# Sequence variants of a minibinder against a Heligmosomidae SCP domain-containing protein

The target is an SCP domain-containing protein from Heligmosomidae, or possibly one domain of it.

Target sequence: MRSSIARGRYVAKGSTKQPAVNMRKMYYSCDMERSAQQVANRCLFQHSDRSGKNTGENLYQYMMQRQWATKPLSTNGTGYDACKAWESEFQTIGWPSNTLTSSSFGTGIGHATQMAWWQTTLVGCGVAQCSDNTYQKVLVVCHYQDAGNWIGENIYDAGPTCSKCGTGYRCDSSTGLCIV

Starting minibinder: MKTREEVIKELLEEAKKVIEYYNFETEGLEIKVDGRSIIVKFIDRGNIVTITLYMNKDGFIVTILKL

Backbone model:
């Protein structure tokens, strides 16, 4: 998704997004994975307390009543399923503004905008099978750093690909992403 | 064999069970029928919750997102 946006090739609800001057590459982080896994292991479908941690959080759960699911639900491919569900917000809701406002966040695109947030460079995910007397559940948690979704800030800055990667970053021309 | 209308009715009943299970507050509740799925969206204590429900051969699948 990020490389496609950066190169001006990403289509959101029939509209092609402008390329990004500053889109950074995201790397999978074992620290973010451990942090996300601790949240997932709580088996609570609620946001964690991330005060002072500069960490974004996306939550996804799928579940079935135990009368239908006599065995624990498979975790195979659930990380991919979660990412697809989060990204799909740009397709089902759209991308009303490249500046994140209270109004645009209120449409429900906040998972997708975190995934597309230009400053975010780290991601890691945890997965847990959760069950009680009523449901078999799979909970997926992803953590992102730096946190995105600051109201009043741009998801990314539109303009020529990689033209403003900033101090300490350089362009990877094969992806259109800013790397260190 | 169930009709489309019977499936949608059962999905709505399952959505109510999910809401009760989590004790969600359902400010601004919206429901959309999308083929053989329903999408239920509301605000629970300041968080945007989206519930997608559909039937497969094994039973009702529920997917929940929260912002």
């Amino acid at each position: 998704m990020r490389s496609s946006i950066a190169r001006g090739r990403y289509v959101a609800k029939g509209s092609t997004k402008q390329p990004a001057v500053n889109m950074r590459k995201m790397y999978y982080s074992c620290d973010m994975e451990r942090s996300a896994q601790q949240v997932a292991n709580r088996c609570l479908f609620q946001h964690s307390d991330r005060s002072g941690k500069n960490t974004g959080e996306n939550l996804y759960q799928y579940m079935m009543q135990r009368q239908w699911a006599t065995k624990p639900l498979s975790t195979n491919g659930t990380g991919y399923d979660a990412c697809k569900a989060w990204e799909s917000e740009f397709q089902t809701i759209g991308w009303p503004s490249n500046t994140l406002t209270s109004s645009s966040f209120g449409t429900g695109i906040g998972h997708a905008t975190q995934m597309a947030w230009w400053q975010t460079t780290l991601v890691g995910c945890g997965v847990a099978q959760c069950s009680d007397n009523t449901y078999q559940k799979v909970l997926v948690v992803c953590h992102y750093q730096d946190a995105g979704n600051w109201i009043g800030e741009n998801i990314y800055d539109a303009g020529p690909t990689c033209s403003k990667c900033g101090t300490g970053y350089r362009c990877d021309s094969s992806t259109g992403l800013c790397i260190v | 064999m169930k009709t489309r209308e019977e499936v949608i009715k059962e999905l709505l009943e399952e959505a109510k069970k999910v809401i009760e299970y989590y004790n969600f507050e359902t400010e601004g509740l919206e429901i959309k029928v999308d083929g053989r799925s329903i999408i239920v969206k509301f605000i629970d204590r300041g968080n945007i919750v989206t519930i997608t429900l559909y039937m497969n051969k094994d039973g009702f699948i529920v997917t929940i997102l929260k912002l």

All structures are predictions, and effects on binding are estimated from their computed interface scores rather than measured.

## 1. Y22F/L67M

In the binder's first helix, Tyr22 packs against target Phe45 and Met63 and hydrogen-bonds to Gln61. The binder's terminal Leu67 rests on target Gly108, Gly110 and His111. The variant scores below the starting sequence, which remains the parent. Phe22 keeps the packing but lacks the hydroxyl for the hydrogen bond, a plausible cost. Met67 trades target Gly108 for Phe105.

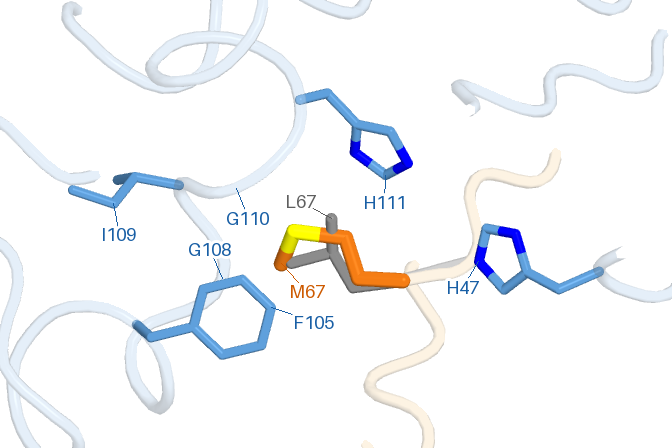
L67M near target Phe105, Gly110 and His111, with the old side chain gray, the new one orange and target residues blue. Only one of the repeated predictions is pictured each time, with dashes for its possible hydrogen bonds; the text goes by what most predictions agree on, which may be fewer bonds.

## 2. Y21M/D58S/F60M

Binder Tyr21, in the first helix, hydrogen-bonds to target Asp132 and Lys137 and packs against Asp132, Thr134 and Tyr135. Binder Asp58, in a loop, and Phe60, in the fourth strand, only graze the target around Met64 and Trp68. The changes are predicted to destabilize the complex and are dropped. Ser58 stays peripheral and Met60 reaches target Trp68, but Met21 retains only Tyr135. Its lost hydrogen bonds probably contribute, as may the loss of packing by binder Tyr22.

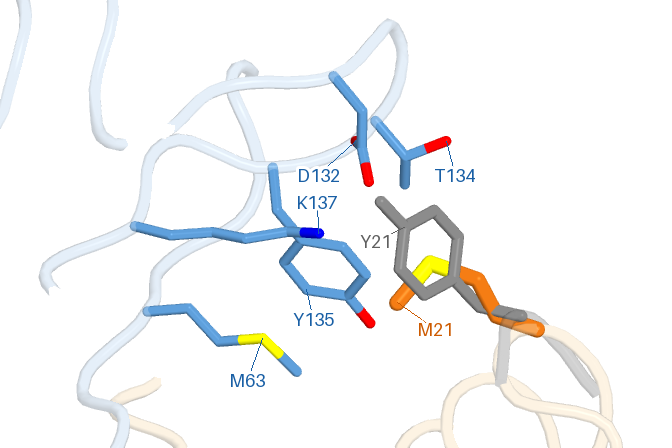
Y21M with target Asp132, Thr134, Tyr135 and Lys137.

## 3. Y21K/N47T

Binder Tyr21, which bridges target Asp132 and Lys137, is replaced together with third-strand Asn47, which brushes target His47. This variant is predicted to bind far worse than the parent sequence. Lys21 forms a salt bridge with target Asp132 and touches Tyr135, while Thr47 has no stable contact. The ion pair apparently cannot replace the tyrosine's ring and hydroxyl, and binder Lys66 also loses two hydrogen bonds.

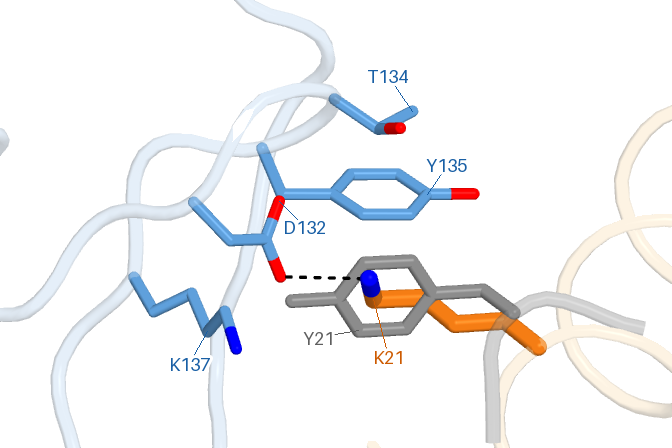
Y21K with target Asp132, Tyr135 and Lys137.

## 4. D58K/L67Q

Binder Asp58 lies at the edge of the interface, and Leu67 packs against target Gly108, Gly110 and His111. The variant scores above the parent sequence and replaces it. Lys58 remains marginal, whereas Gln67 hydrogen-bonds to the backbone of target Phe105, Ile109 and Gly110. An amide can satisfy backbone groups that leucine and methionine cannot, the likeliest explanation, although the two changes are not tested separately.

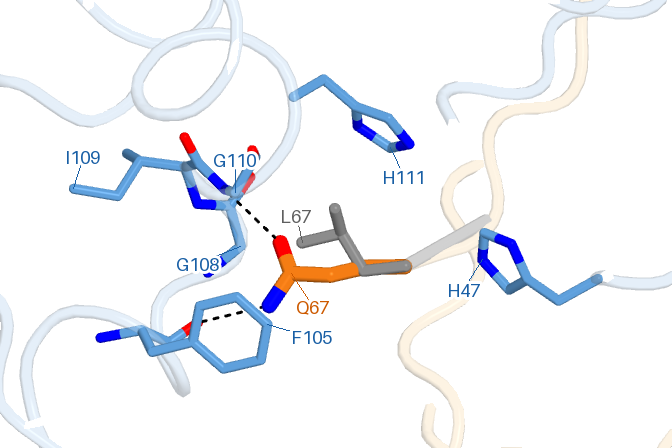
L67Q with target Phe105, Gly108, Ile109 and Gly110.

## 5. E14R/V62L

In the binder's first helix, Glu14 hydrogen-bonds to target Gln65 and Tyr135. Binder Val62, in the fourth strand, packs on target Met63 and pairs with its backbone. The pair is predicted to be very harmful and is discarded. Leu62 preserves the valine's contacts, but Arg14 keeps only target Gln65, and binder Val18 loses Met63. The missing carboxylate, which can accept a hydrogen bond from target Tyr135, may account for part of the loss.

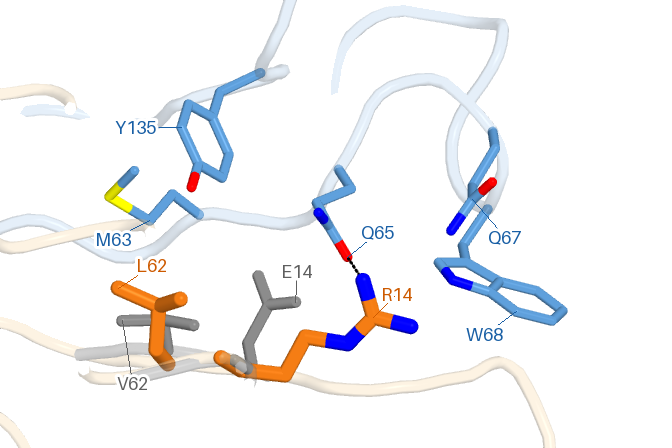
E14R/V62L with target Met63, Gln65 and Tyr135.

## 6. E14P/I61K

Binder Glu14 links target Gln65 and Tyr135, while Ile61, in the fourth strand, packs on target Met64. By the score, the variant is far inferior to the parent sequence. Lys61 shifts to target Tyr62, and Pro14 makes no lasting contact. Besides removing both hydrogen bonds, proline probably disturbs the helix, since it lacks a backbone NH.

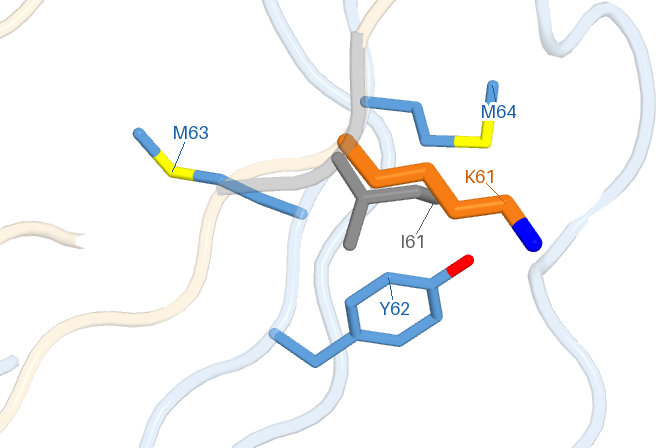
I61K with target Tyr62 and Met64.

## 7. T63I/K66L

Both positions lie in the binder's fourth strand. Thr63 packs on target Tyr60 and Tyr62, and Lys66 packs on target Phe45 and His47 and hydrogen-bonds to the Phe45 backbone. The changes are predicted to stabilize the complex, and both enter the parent sequence. Ile63 retains target Tyr60. Leu66 gives up the bond to Phe45 but adds packing on target Gln46 and Leu59, while its backbone still bonds to His47 and His111. Nonpolar side chains plausibly suit these largely hydrophobic surroundings better.

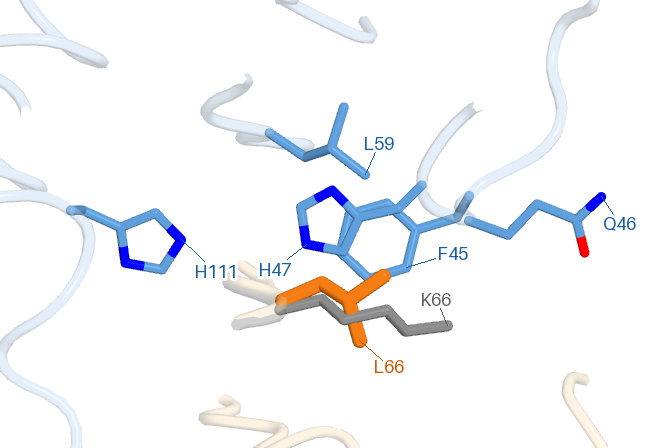
K66L with target Phe45, Gln46, His47 and Leu59.

## 8. Y21D/Y22H

Binder Tyr21 engages target Asp132, Thr134, Tyr135 and Lys137, and Tyr22 engages target Phe45, Gln61 and Met63. Replacing both gives a variant that scores far below the parent sequence. Asp21 loses the tyrosine's contacts and puts a negative charge beside target Asp132, which is probably repulsive. His22 keeps the bond to target Gln61 but no longer reaches Phe45. Contacts of binder Leu65 and Leu66 also diminish.

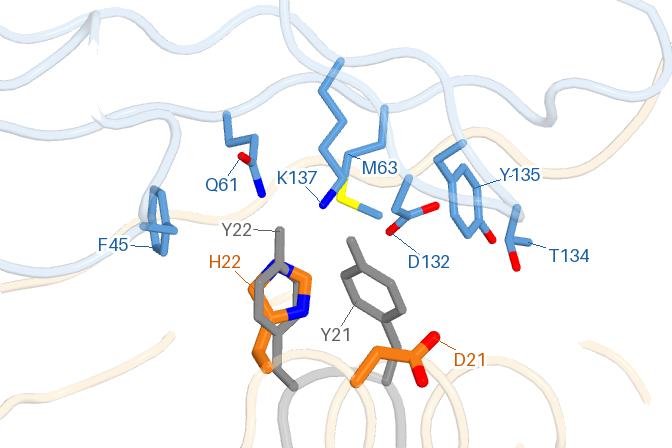
Y21D/Y22H with target Phe45, Gln61, Met63 and Asp132.

## 9. E14Y/G59Y

Binder Glu14 hydrogen-bonds to target Gln65 and Tyr135, and Gly59, at the start of the fourth strand, skims target Met64 and Trp68. Binding is predicted to be much worse, so the parent sequence stays. Both tyrosines pack on target Trp68, but the hydrogen bonds of position 14 disappear and binder Val18 loses target Met63. All three replacements of Glu14 lose the bond to target Tyr135, suggesting that it matters, though each comes with a second change.

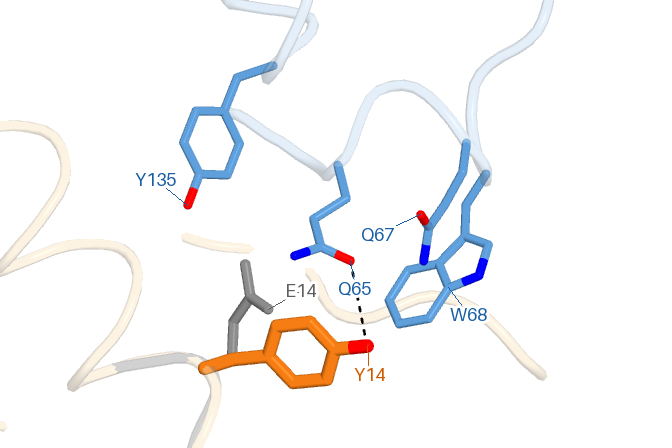
E14Y with target Gln65, Trp68 and Tyr135.

## 10. F24Y/F60P/I61A

Binder Phe24 sits in a loop without a stable target contact, Phe60 now packs on target Trp68, and Ile61 packs on target Met64. The three changes together are predicted to be helpful and are carried forward. Tyr24 grazes target Phe45, Pro60 keeps Trp68, and Ala61 touches both Tyr62 and Met64. Binder Asn56 and Lys58 gain packing on target Met64 and Trp68, respectively. Smaller side chains may let this segment settle closer, but no single change can be credited.

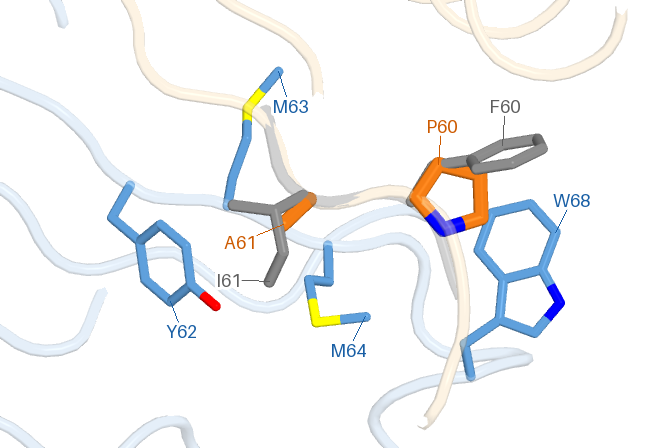
F60P/I61A with target Tyr62, Met64 and Trp68.

## 11. P60A/L66V

Binder Pro60 contacts target Trp68, and Leu66 contacts target Phe45, Gln46, His47 and Leu59. The pair is predicted to be harmless but offers no gain, and is not adopted. Ala60 still touches target Trp68, and Val66 keeps Phe45, Leu59 and the backbone hydrogen bonds. Proline thus seems dispensable, and the hydrophobic contacts at position 66 appear to matter more than packing on target Gln46 and His47.

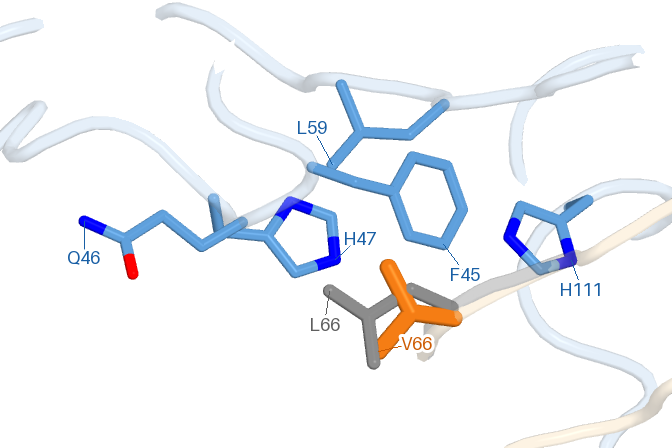
L66V with target Phe45, Gln46, His47 and Leu59.

## 12. Y21I/L65E

Binder Tyr21 bonds to target Asp132 and Lys137, while Leu65, in the fourth strand, packs on target Tyr60, Ala85 and Trp86. The variant is inferior by the score and is set aside. Ile21 touches only target Thr134. Binder Tyr22 takes over the vacated hydrogen bonds but abandons target Phe45 and Gln61. Glu65 keeps only target Tyr60 and approaches Glu89, so lost hydrophobic packing and charge repulsion probably both contribute.

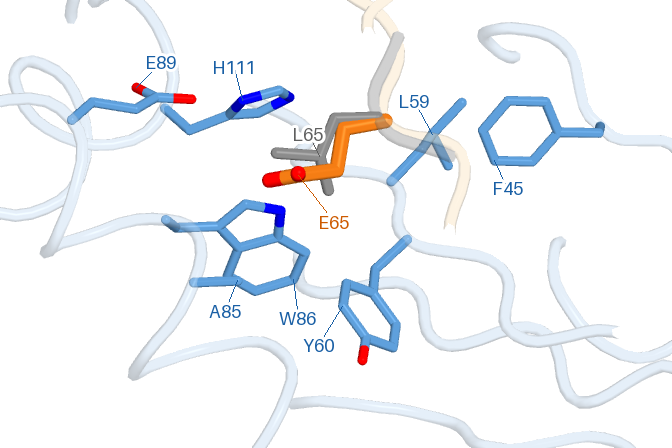
L65E with target Tyr60, Ala85, Trp86 and Glu89.

## 13. K17R/K58L

Binder Lys17, in the first helix, lightly touches target Gln65 and Tyr135, and Lys58 packs on target Trp68. The variant scores level with the parent sequence, which is retained. Arg17 remains peripheral and Leu58 keeps the Trp68 contact, suggesting that position 58 does not need a positive charge.

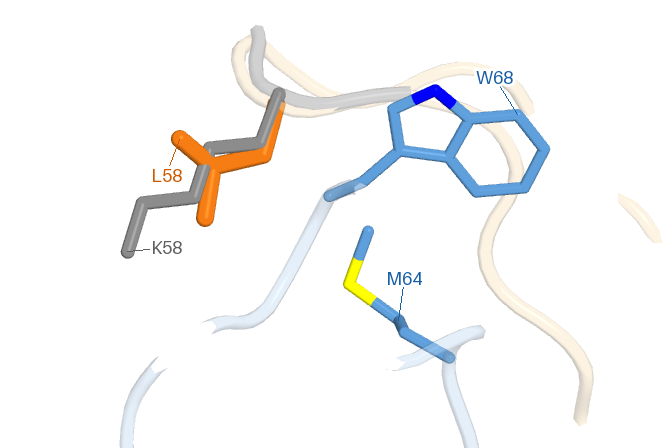
K58L with target Met64 and Trp68.

## 14. Y54H/K58I

Binder Tyr54, in the third strand, grazes target Tyr62, while Lys58 rests on target Trp68. The changes are predicted to be neutral and are not kept. His54 stays marginal, Ile58 moves to target Met64, and binder Ile63 gains target Tyr62. This rim of the interface appears to tolerate varied side chains.

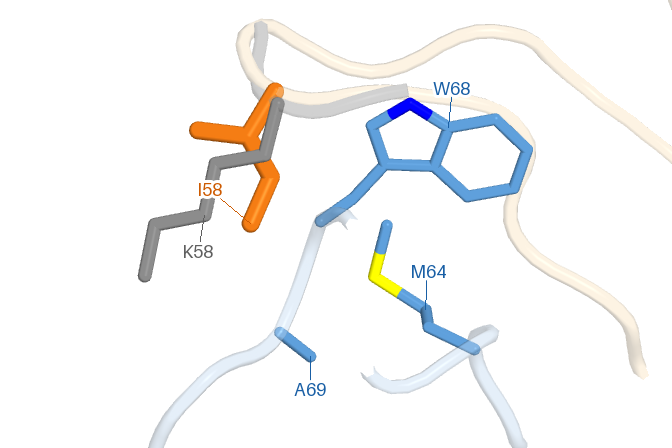
K58I with target Met64 and Trp68.

## 15. V18I/L65Y

Binder Val18, in the first helix, packs on target Met63, and Leu65 sits against target Tyr60, Ala85 and Trp86. Enlarging both is predicted to destabilize the complex, leaving the parent sequence in place. Ile18 adds target Tyr135, while binder Tyr21 gains packing on target Met63 and loses it on Lys137. Tyr65 exchanges target Ala85 and Trp86 for His111, which suggests that its ring fits the leucine's site poorly.

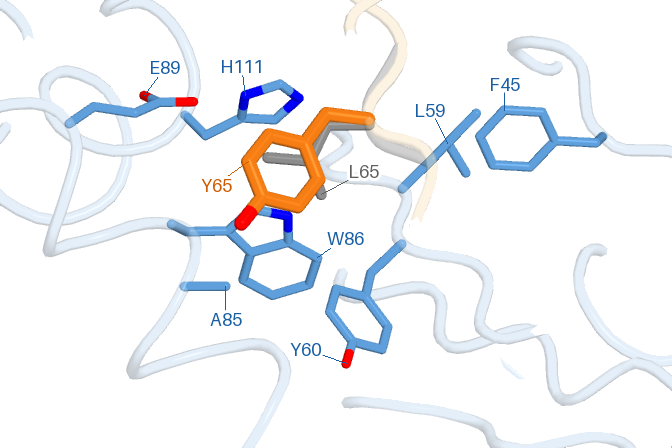
L65Y with target Tyr60, Ala85, Trp86 and His111.

## 16. G59S/I64F/L65M

In the binder's fourth strand, Gly59 skims target Met64 and Trp68, Ile64 packs on Phe45 and Met63 and pairs with the Gln61 backbone, and Leu65 contacts Tyr60, Ala85 and Trp86. The variant is predicted to bind worse than the parent sequence. Ser59 reaches target Trp68 and Phe64 adds packing on Gln61, but Met65 loses Tyr60. The bulkier Phe64 may displace its neighbors, since binder Tyr22 loses target Phe45 and Val62 loses packing on Met63. None of the three replacements of Leu65 preserves all its contacts.

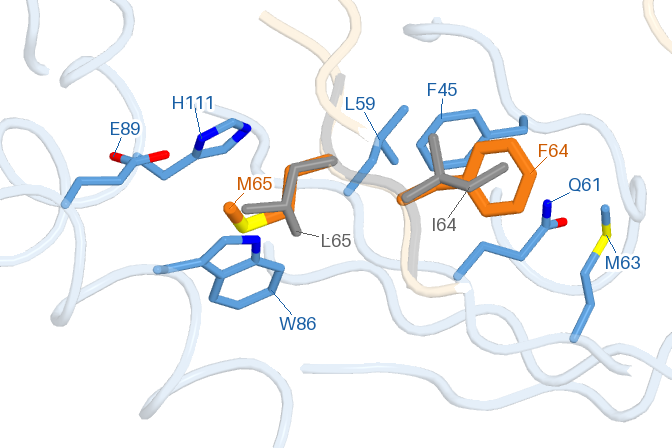
I64F/L65M with target Phe45, Gln61, Met63 and Trp86.

## Final design and target preferences

The best design is variant 10, carrying F24Y/D58K/F60P/I61A/T63I/K66L/L67Q. It scores far above the starting sequence, and its interface is predicted with confidence.

Final sequence: MKTREEVIKELLEEAKKVIEYYNYETEGLEIKVDGRSIIVKFIDRGNIVTITLYMNKKGPAVIILLQ

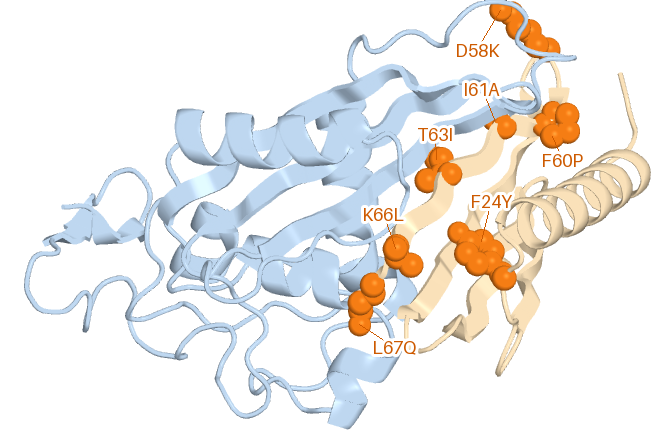
The final complex, with the target pale blue, the binder pale orange and the side chains that differ from the start as orange spheres.

The predictions favor a binder strand that pairs with the backbone of target Gln61 and Met63 through positions 64 and 62. Along it they favor aliphatic side chains: Val62, Ile63, Ile64, Leu65 against target Tyr60, Ala85 and Trp86, and leucine or valine at 66 against target Phe45 and Leu59. A terminal Gln67 suits the target backbone at Phe105, Ile109 and Gly110. Small residues at binder positions 60 and 61 are accommodated, and position 58 is permissive.

On the binder helix, the predictions favor Glu14 for target Gln65 and Tyr135, Val18 for Met63, Tyr21 for Asp132 and Lys137, and Tyr22 for Phe45, Gln61 and Met63. They disfavor replacing this glutamate or either tyrosine, placing acidic residues near target Asp132 or Glu89, and putting aromatic rings at binder position 64 or 65. Because every variant combines changes, each single-position preference remains an inference.